A tyrosine on one strand of the target, beta-lactamase-like protein 2 from an arthropod, offered both a ring to pack against and a hydroxyl to hydrogen-bond with. The starting design, a 65-residue minibinder, used both. Every structure here was predicted, and every outcome reflects a computed assessment of the interface rather than a measurement.

Target sequence: MSAKIPSVSQLSSRIIRVLGMNPGPMTLQGTNSYILGTGKRRLLLDTGEPDHLEYVNNLKQVLSKESISLEHIVLSHWHRDHVGGLQDIYKHINPDDATIWKHKGTDPESQSTDFMPENKTLQTLSDGQVLTVEGATLRCVYYGVIFIVIINSTLK

Starting binder: MVKLLEETPNVLIFEKPNGNDYIVANVGEYKDEVKEILLDVLENFPEEEIEKEIEKRIKKLLRRR

Predicted complex (target, then binder):
């Protein structure tokens, strides 16, 4: 039996990892999502694959336990293992106040919005778009198949 | 020192030497190349040049392919 990786981990003072709970040959430990910031309103980077209720429950539990909510949800890629959990998150957590962001991309598949929850609007990330939550200013840069987020402390 | 906080098949997360700043990269098939770029740039370039140098090297990487 392989060594078990914790489903929720504090990687640093500003980064919490939530395991995607979708292990496979191409994903090893599953596609993870990350909660960024230090305040009450945080940014969630990616949402994993669809139909992984354990992931959604772990996300729900950490949000409740830490008394935090989501200001932004950022989708780094159009692939189902990054956007696929979004509908499940809205079904079970319903982060009503969050703004959902994704870069448009140039690929026809990258421009689909089928992954969106009903009655929610997807905001387009501009190249170099800056998003801010307490404890983190994020600059999001898209290079096609590579997506980079530069995270700086906004304090002083 | 640059610190590698996370390495999966698709994601790299580096903590900058100041301990407060980070780079998260979704890298796909370019993981090894991007890892090498980020390690070199974060270790050897001043803060104000990092973003430009990363952009330059990633664009060069993608043009070669």
């Amino acid at each position: 039996m392989s060594a078990k990786i914790p489903s929720v981990s504090q990687l640093s003072s500003r980064i919490i990892r939530v395991l995607g709970m979708n292990p496979g040959p191409m994903t090893l430990q599953g596609t993870n999502s990350y909660i960024l910031g230090t305040g009450k309103r945080r940014l969630l980077l990616d949402t994993g694959e669809p139909d992984h209720l354990e992931y959604v429950n772990n996300l729900k539990q950490v949000l409740s336990k830490e008394s935090i909510s989501l200001e932004h949800i950022v989708l780094s890629h159009w692939h189902r293992d990054h956007v696929g959990g979004l509908q499940d998150i809205y079904k079970h957590i319903n982060p009503d106040d969050a703004t959902i962001w994704k870069h448009k991309g140039t690929d026809p598949e990258s421009q689909s919005t089928d992954f969106m929850p009903e009655n929610k609007t997807l905001q387009t990330l501009s190249d170099g778009q800056v998003l801010t939550v307490e404890g983190a200013t994020l600059r999001c840069v898209y290079y096609g198949v590579i997506f980079i987020v530069i995270i700086n402390s906004t304090l002083k | 020192m640059v610190k590698l906080l996370e390495e999966t098949p698709n994601v790299l997360i580096f903590e900058k030497p100041n301990g407060n700043d980070y780079i998260v990269a979704n890298v796909g098939e370019y993981k090894d190349e991007v890892k090498e770029i980020l390690l070199d740039v974060l270790e050897n370039f001043p803060e104000e040049e990092i973003e430009k140098e990363i952009e330059k090297r990633i664009k060069k990487l993608l043009r070669r392919r």

That tyrosine, Tyr34, met Glu6, Val11 and Ile13 from the binder's first two strands. The binder's third strand paired with the target strand running from Phe147 to Ile151, and its second helix lay against the target's Tyr143. Each step below altered the reference, meaning the best binder so far, which was replaced only when outperformed.

The first step, E6D+V11G+V27R, matched the starting design in silico. The shorter Asp6 kept its salt bridge to the target's Arg17 but lost its hydrogen bonds to Asn32 and Tyr34. Gly11 also left that tyrosine, while Arg27, in a binder loop, reached the target's His79, perhaps compensating.

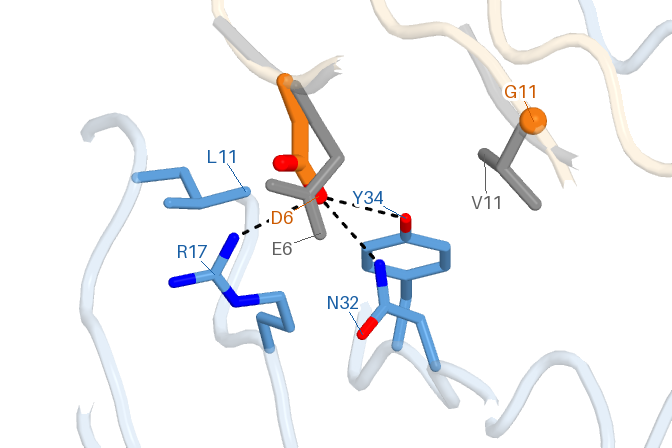
E6D+V11G near the target's Leu11, Arg17, Asn32 and Tyr34, with old side chains gray, new ones orange and target residues blue. Here and below, any dashes link polar atoms that lie close in one sampled model; the text follows the consensus of the predictions, so the two can differ.

N20D+D21I outperformed the reference in silico and replaced it. In the third strand, binder position 20 traded a hydrogen bond to the target's Arg14 for bonds to Asn152 and Ser153. Position 21, formerly beside those two, now packed against Arg14, Ile15 and Ile151, and took over the backbone bond to Ile151 from the binder's Tyr22. The strand had apparently slipped by one residue, placing a hydrophobic side chain on a largely hydrophobic patch.

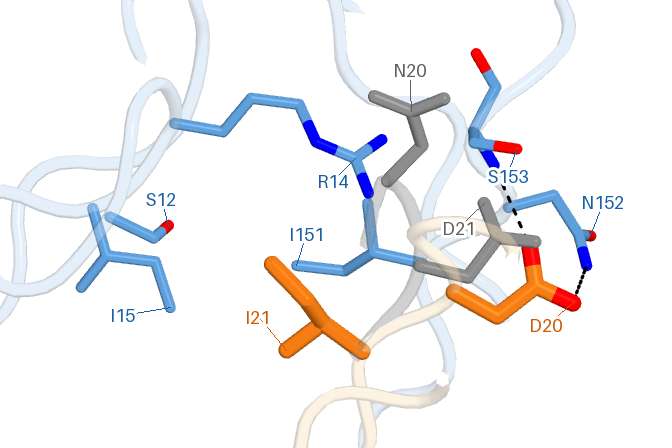
N20D+D21I with the target's Arg14, Ile15, Ile151, Asn152 and Ser153.

With D20N+I21A+A25E, predicted performance was level. Ala21 lost the target's Arg14 and Ile15 but held on to Ile151. Glu25 added packing on the target's Ser76, though it approached the like-charged Asp46. Both positions kept their backbone hydrogen bonds, which may explain the tolerance.

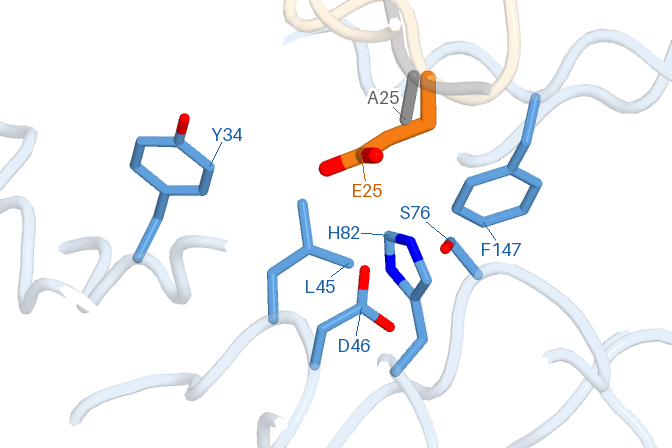
A25E near the target's Asp46, Ser76 and Phe147.

E15L+I23M+I58V also tied with the reference, although the binder shifted on the target. Met23 paired with the target's Ile148 instead of Val149, and its packing moved from Leu36 and Leu45 to Tyr34, Leu36 and Ile148. The binder's Val58 lost the target's Tyr143, and Leu15 made no lasting contact.

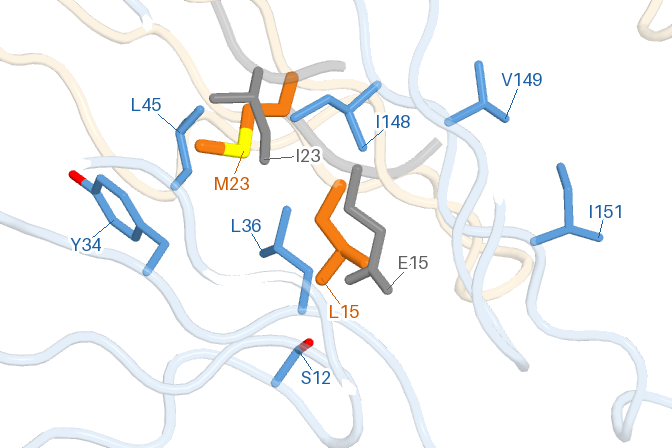
E15L+I23M with the target's Ser12, Tyr34, Leu36, Leu45 and Ile148.

Next, N26K+I58M underperformed in silico. Asn26, in the loop after the binder's third strand, had hydrogen-bonded to the target's His77 and the backbone of Val145, whereas the longer lysine only grazed them. Since Met58 still packed on the target's Tyr143, the loop was the likelier cause.

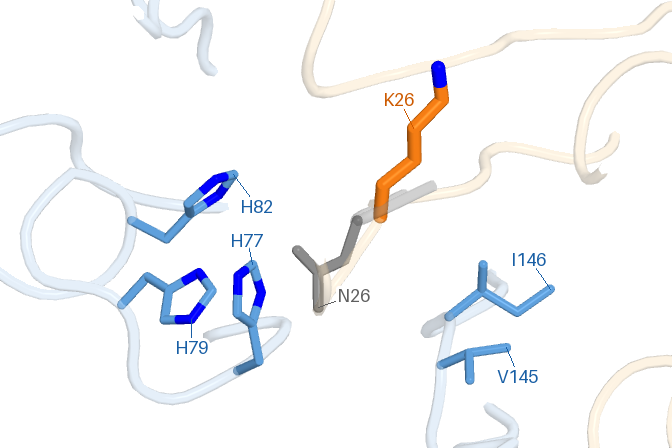
N26K beside the target's His77, Val145 and Ile146.

E6D+A25V made no appreciable difference. This time Asp6 kept the hydrogen bonds to the target's Asn32 and Tyr34 along with the Arg17 salt bridge. Val25 preserved the backbone pairing with the target's Phe147 and also touched Ser76.

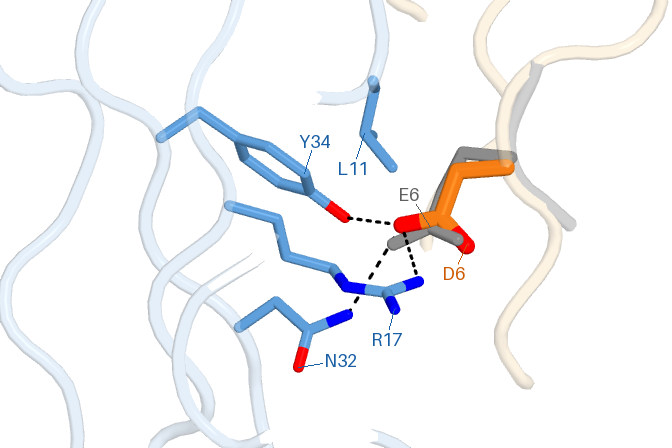
E6D among the target's Leu11, Arg17, Asn32 and Tyr34.

The pair E6D+Y22W outperformed the reference in silico and was carried forward. Tyr22 had packed on the target's Ile150, and the larger tryptophan ring covered Ile148 as well. Asp6 retained the glutamate's partners, and the binder's Asn10 gained hydrogen bonds to the target's His77 and His79. Extra hydrophobic burial was a plausible cause, though neither substitution was tried alone.

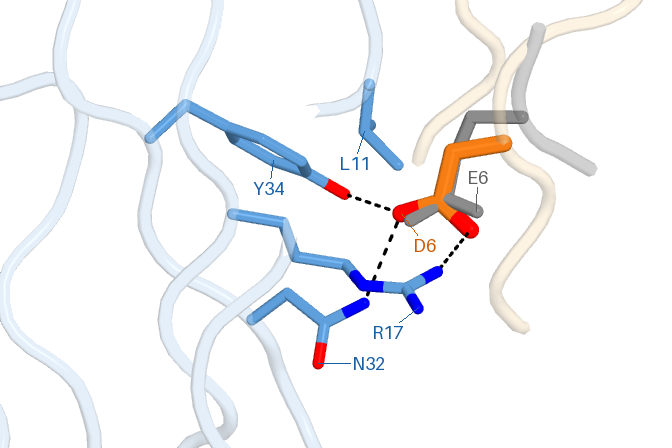
E6D with the target's Leu11, Arg17, Asn32 and Tyr34.

T8I+V27T performed on a par with the new reference. In the first strand, Ile8 packed on the target's Thr31 and Asn32, where threonine had made only glancing contact, and Thr27, like valine, scarcely met Ile146. The binder's Asn10 lost its histidine bonds without a net penalty.

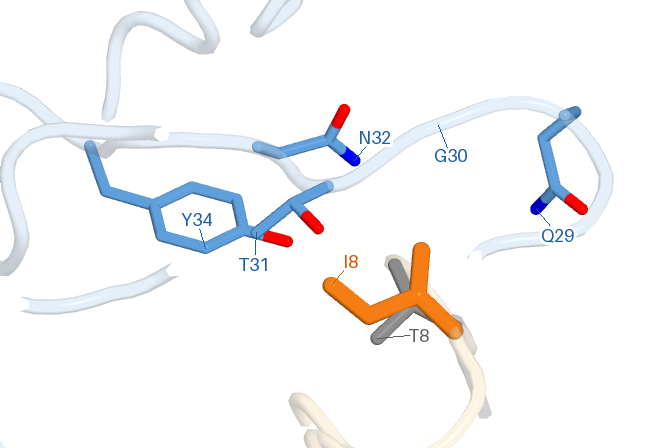
T8I beside the target's Gly30, Thr31, Asn32 and Tyr34.

In the second helix, E51I+I54L underperformed by a wide margin in silico. Glu51 had formed a salt bridge with the target's Arg139 and packed on Ile150, and isoleucine did neither, making only a backbone hydrogen bond to Tyr143. Leu54 largely withdrew from that tyrosine. The helix probably suffered from losing a charge pair and close packing together.

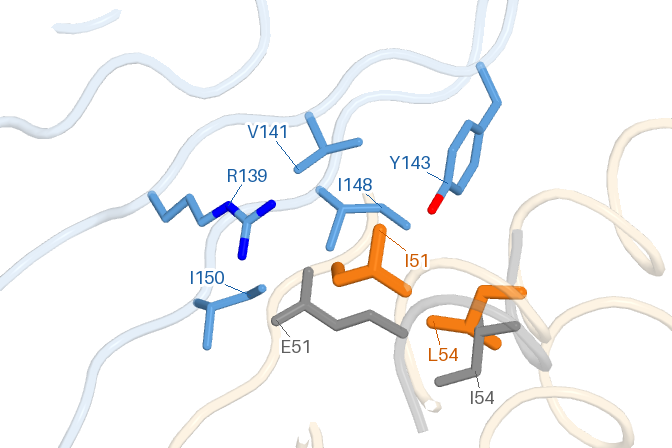
E51I+I54L facing the target's Arg139, Tyr143, Ile148 and Ile150.

I21T+V27A underperformed the reference in silico. The smaller, more polar Thr21 stayed paired with the target's Ile151 but lost Ile15, and Ala27 gave up a faint contact with Ile146. Alanine at binder position 21 had lost Ile15 without harm, so that loss alone was an incomplete explanation.

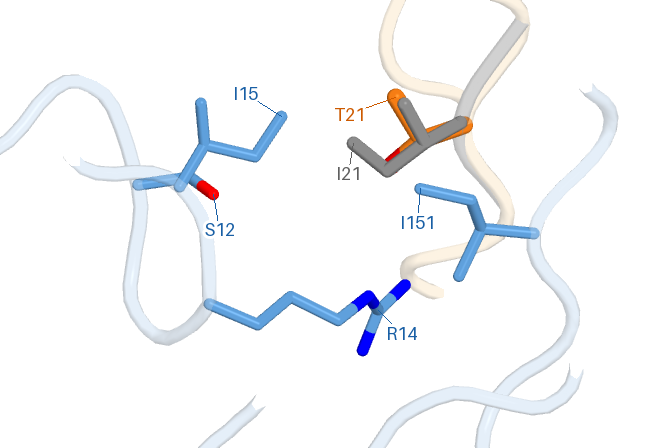
I21T near the target's Ile15 and Ile151.

The loop substitutions N10H+V27Y underperformed badly in silico. His10 packed on the target's Thr31 instead of bonding to His77 and His79. Tyr27 settled against the target's Ile146, while the binder's Ala25 stopped packing on Phe147. Bulkier loop residues may have disturbed the neighboring strand.

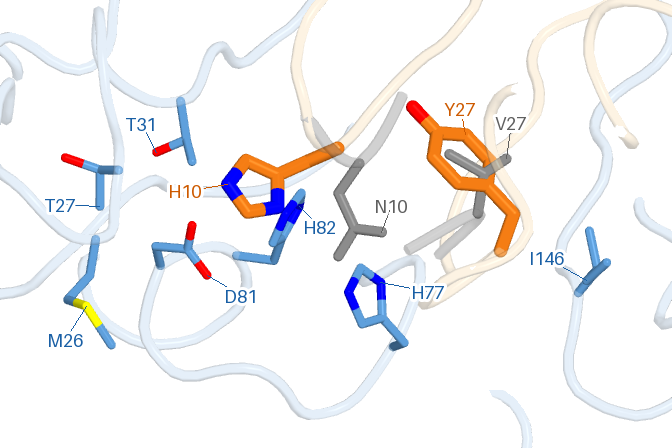
N10H+V27Y with the target's Thr31, His77 and Ile146.

For I21F+I58V, the computed result was underperformance. Phe21 kept the isoleucine's contacts and added the target's Ser12 and Arg14, while Val58 still met Tyr143. The contacts did not explain the decline.

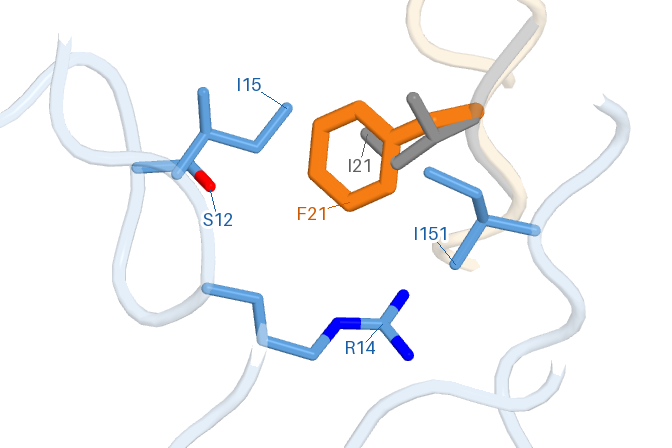
I21F against the target's Ser12, Arg14, Ile15 and Ile151.

I21V+N26D+E55K likewise underperformed in silico. Val21 and the helix residue Lys55 kept their predecessors' partners, but Asp26 lost the hydrogen bond to the backbone of the target's Val145. Unlike asparagine, aspartate has no side-chain donor, which may have mattered. The binder's Asn10 and Asp20 also lost hydrogen bonds.

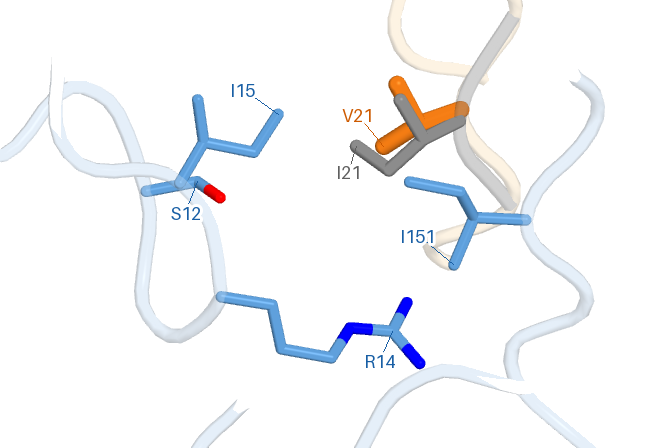
I21V with the target's Ile15 and Ile151.

T8V+I21F fell far short, underperforming heavily in silico. Val8 remained marginal to the interface, and Phe21 added the target's Arg14 to the existing contacts. Little in the contacts accounted for so large a drop, although the recurrence of phenylalanine suggested an awkward fit.

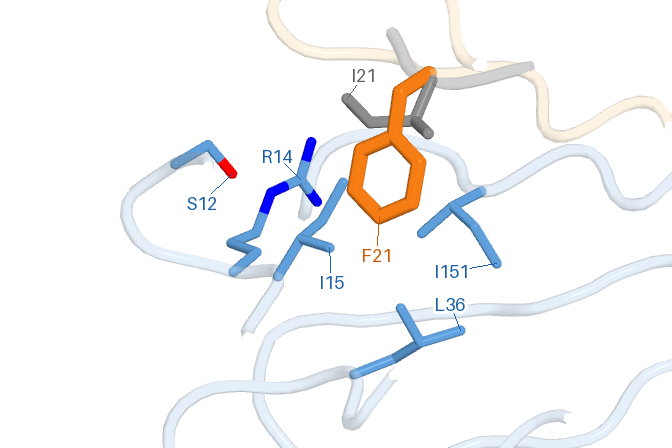
I21F near the target's Arg14, Ile15 and Ile151.

In silico, T8S+A25P+N26G underperformed severely. Proline has no amide hydrogen, and Pro25 lost the backbone bond to the target's Phe147 that alanine, glutamate and valine had all made. Gly26 gave up packing on the target's His77 and the bond to Val145, and Ser8 made no stable contact. This end of the strand pairing had probably frayed.

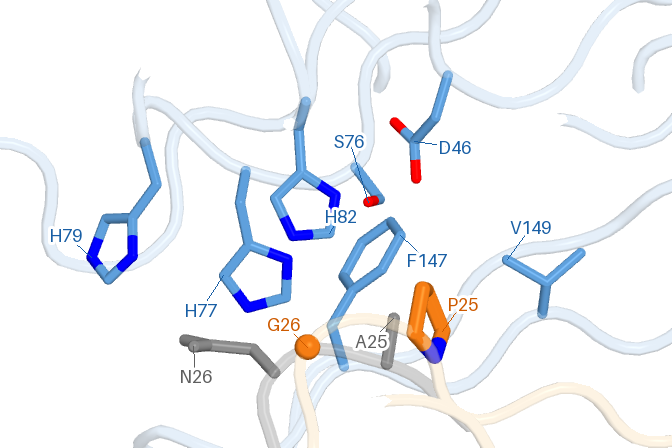
A25P+N26G beside the target's Ser76, His77 and Phe147.

I13L+E15I+A25P also underperformed greatly in silico. In the second strand, Leu13 kept the target's Tyr34 and added Ile15, while binder position 15 lost only a slight touch on Ser12. Pro25 again lacked the backbone bond to the target's Phe147, making it the leading suspect despite its added packing.

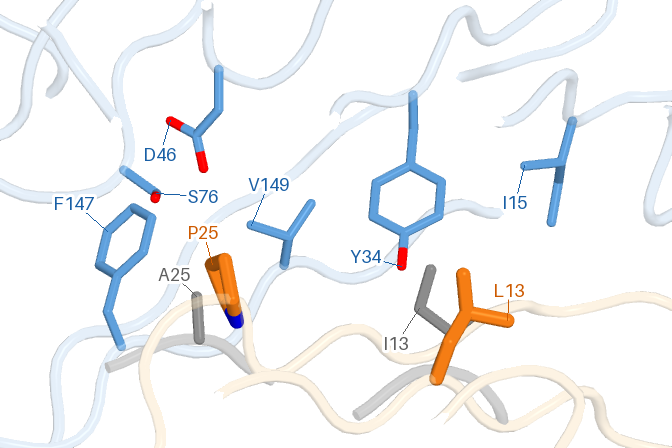
I13L+A25P with the target's Ile15, Tyr34, Ser76 and Phe147.

K16A+E55K+R64S outperformed the reference in silico and took its place. Binder positions 16 and 64 had no lasting target contact before or after, and Lys55 packed on the target's Tyr143 as glutamate had. Lysine can interact favorably with an aromatic ring, but E55K had also appeared in an underperforming step, and the contacts left the gain unexplained.

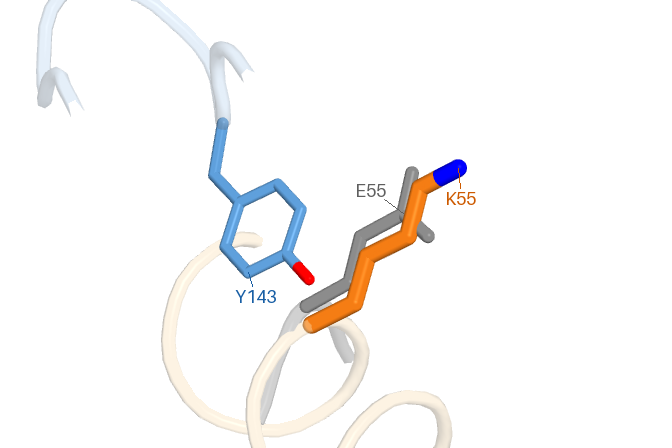
E55K beside the target's Tyr143.

L5M+I21W underperformed sharply in silico. Met5 lost the leucine's faint contacts, while Trp21 spread onto the target's Leu11 and Ser12, and the binder's Asp6 stopped packing on Leu11 and Tyr34. The large ring may have crowded the binder's first strand away.

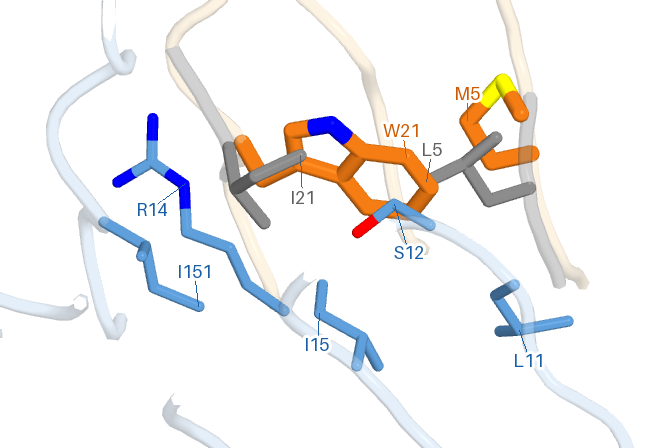
L5M+I21W with the target's Leu11, Ser12, Ile15 and Ile151.

The best design overall therefore carried E6D+K16A+N20D+D21I+Y22W+E55K+R64S. It far outperformed the start in silico, and its interface was predicted with confidence.

Final binder: MVKLLDETPNVLIFEAPNGDIWIVANVGEYKDEVKEILLDVLENFPEEEIEKEIKKRIKKLLRSR

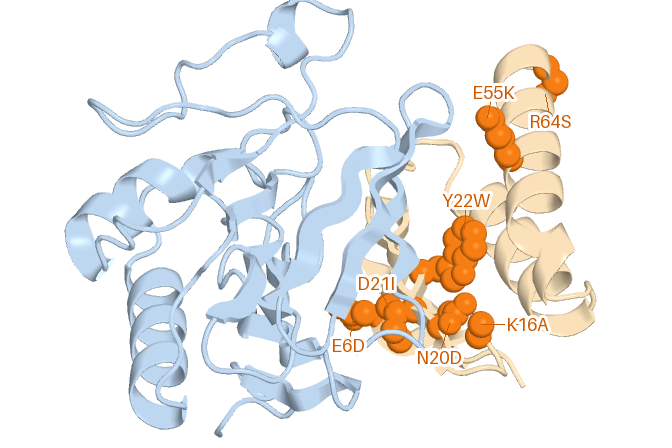
The final complex, with the target pale blue, the binder pale orange and the side chains that differ from the start as orange spheres.

For this target, the predictions favored a binder strand whose positions 21, 23 and 25 paired through the backbone with the target's Ile151, Val149 and Phe147. Isoleucine at 21 suited the target's Ile15 and Ile151, tryptophan at 22 covered Ile148 and Ile150, and isoleucine at 23 met Leu36 and Leu45. Polar binder residues flanked this strand, with Asp20 bonding to the target's Asn152 and Ser153, and Asn26 to the Val145 backbone. The predictions also favored an acidic residue at binder position 6 for the target's Arg17 and Tyr34, glutamate at 51 for Arg139, and helix positions 54, 55 and 58 packed around Tyr143.

They disfavored designs with proline at binder position 25, an aromatic ring at 21, a replacement for Asn26, bulkier residues at both 10 and 27, or substitutions at both 51 and 54. Since every step combined substitutions, these preferences remain inferences about predicted binding.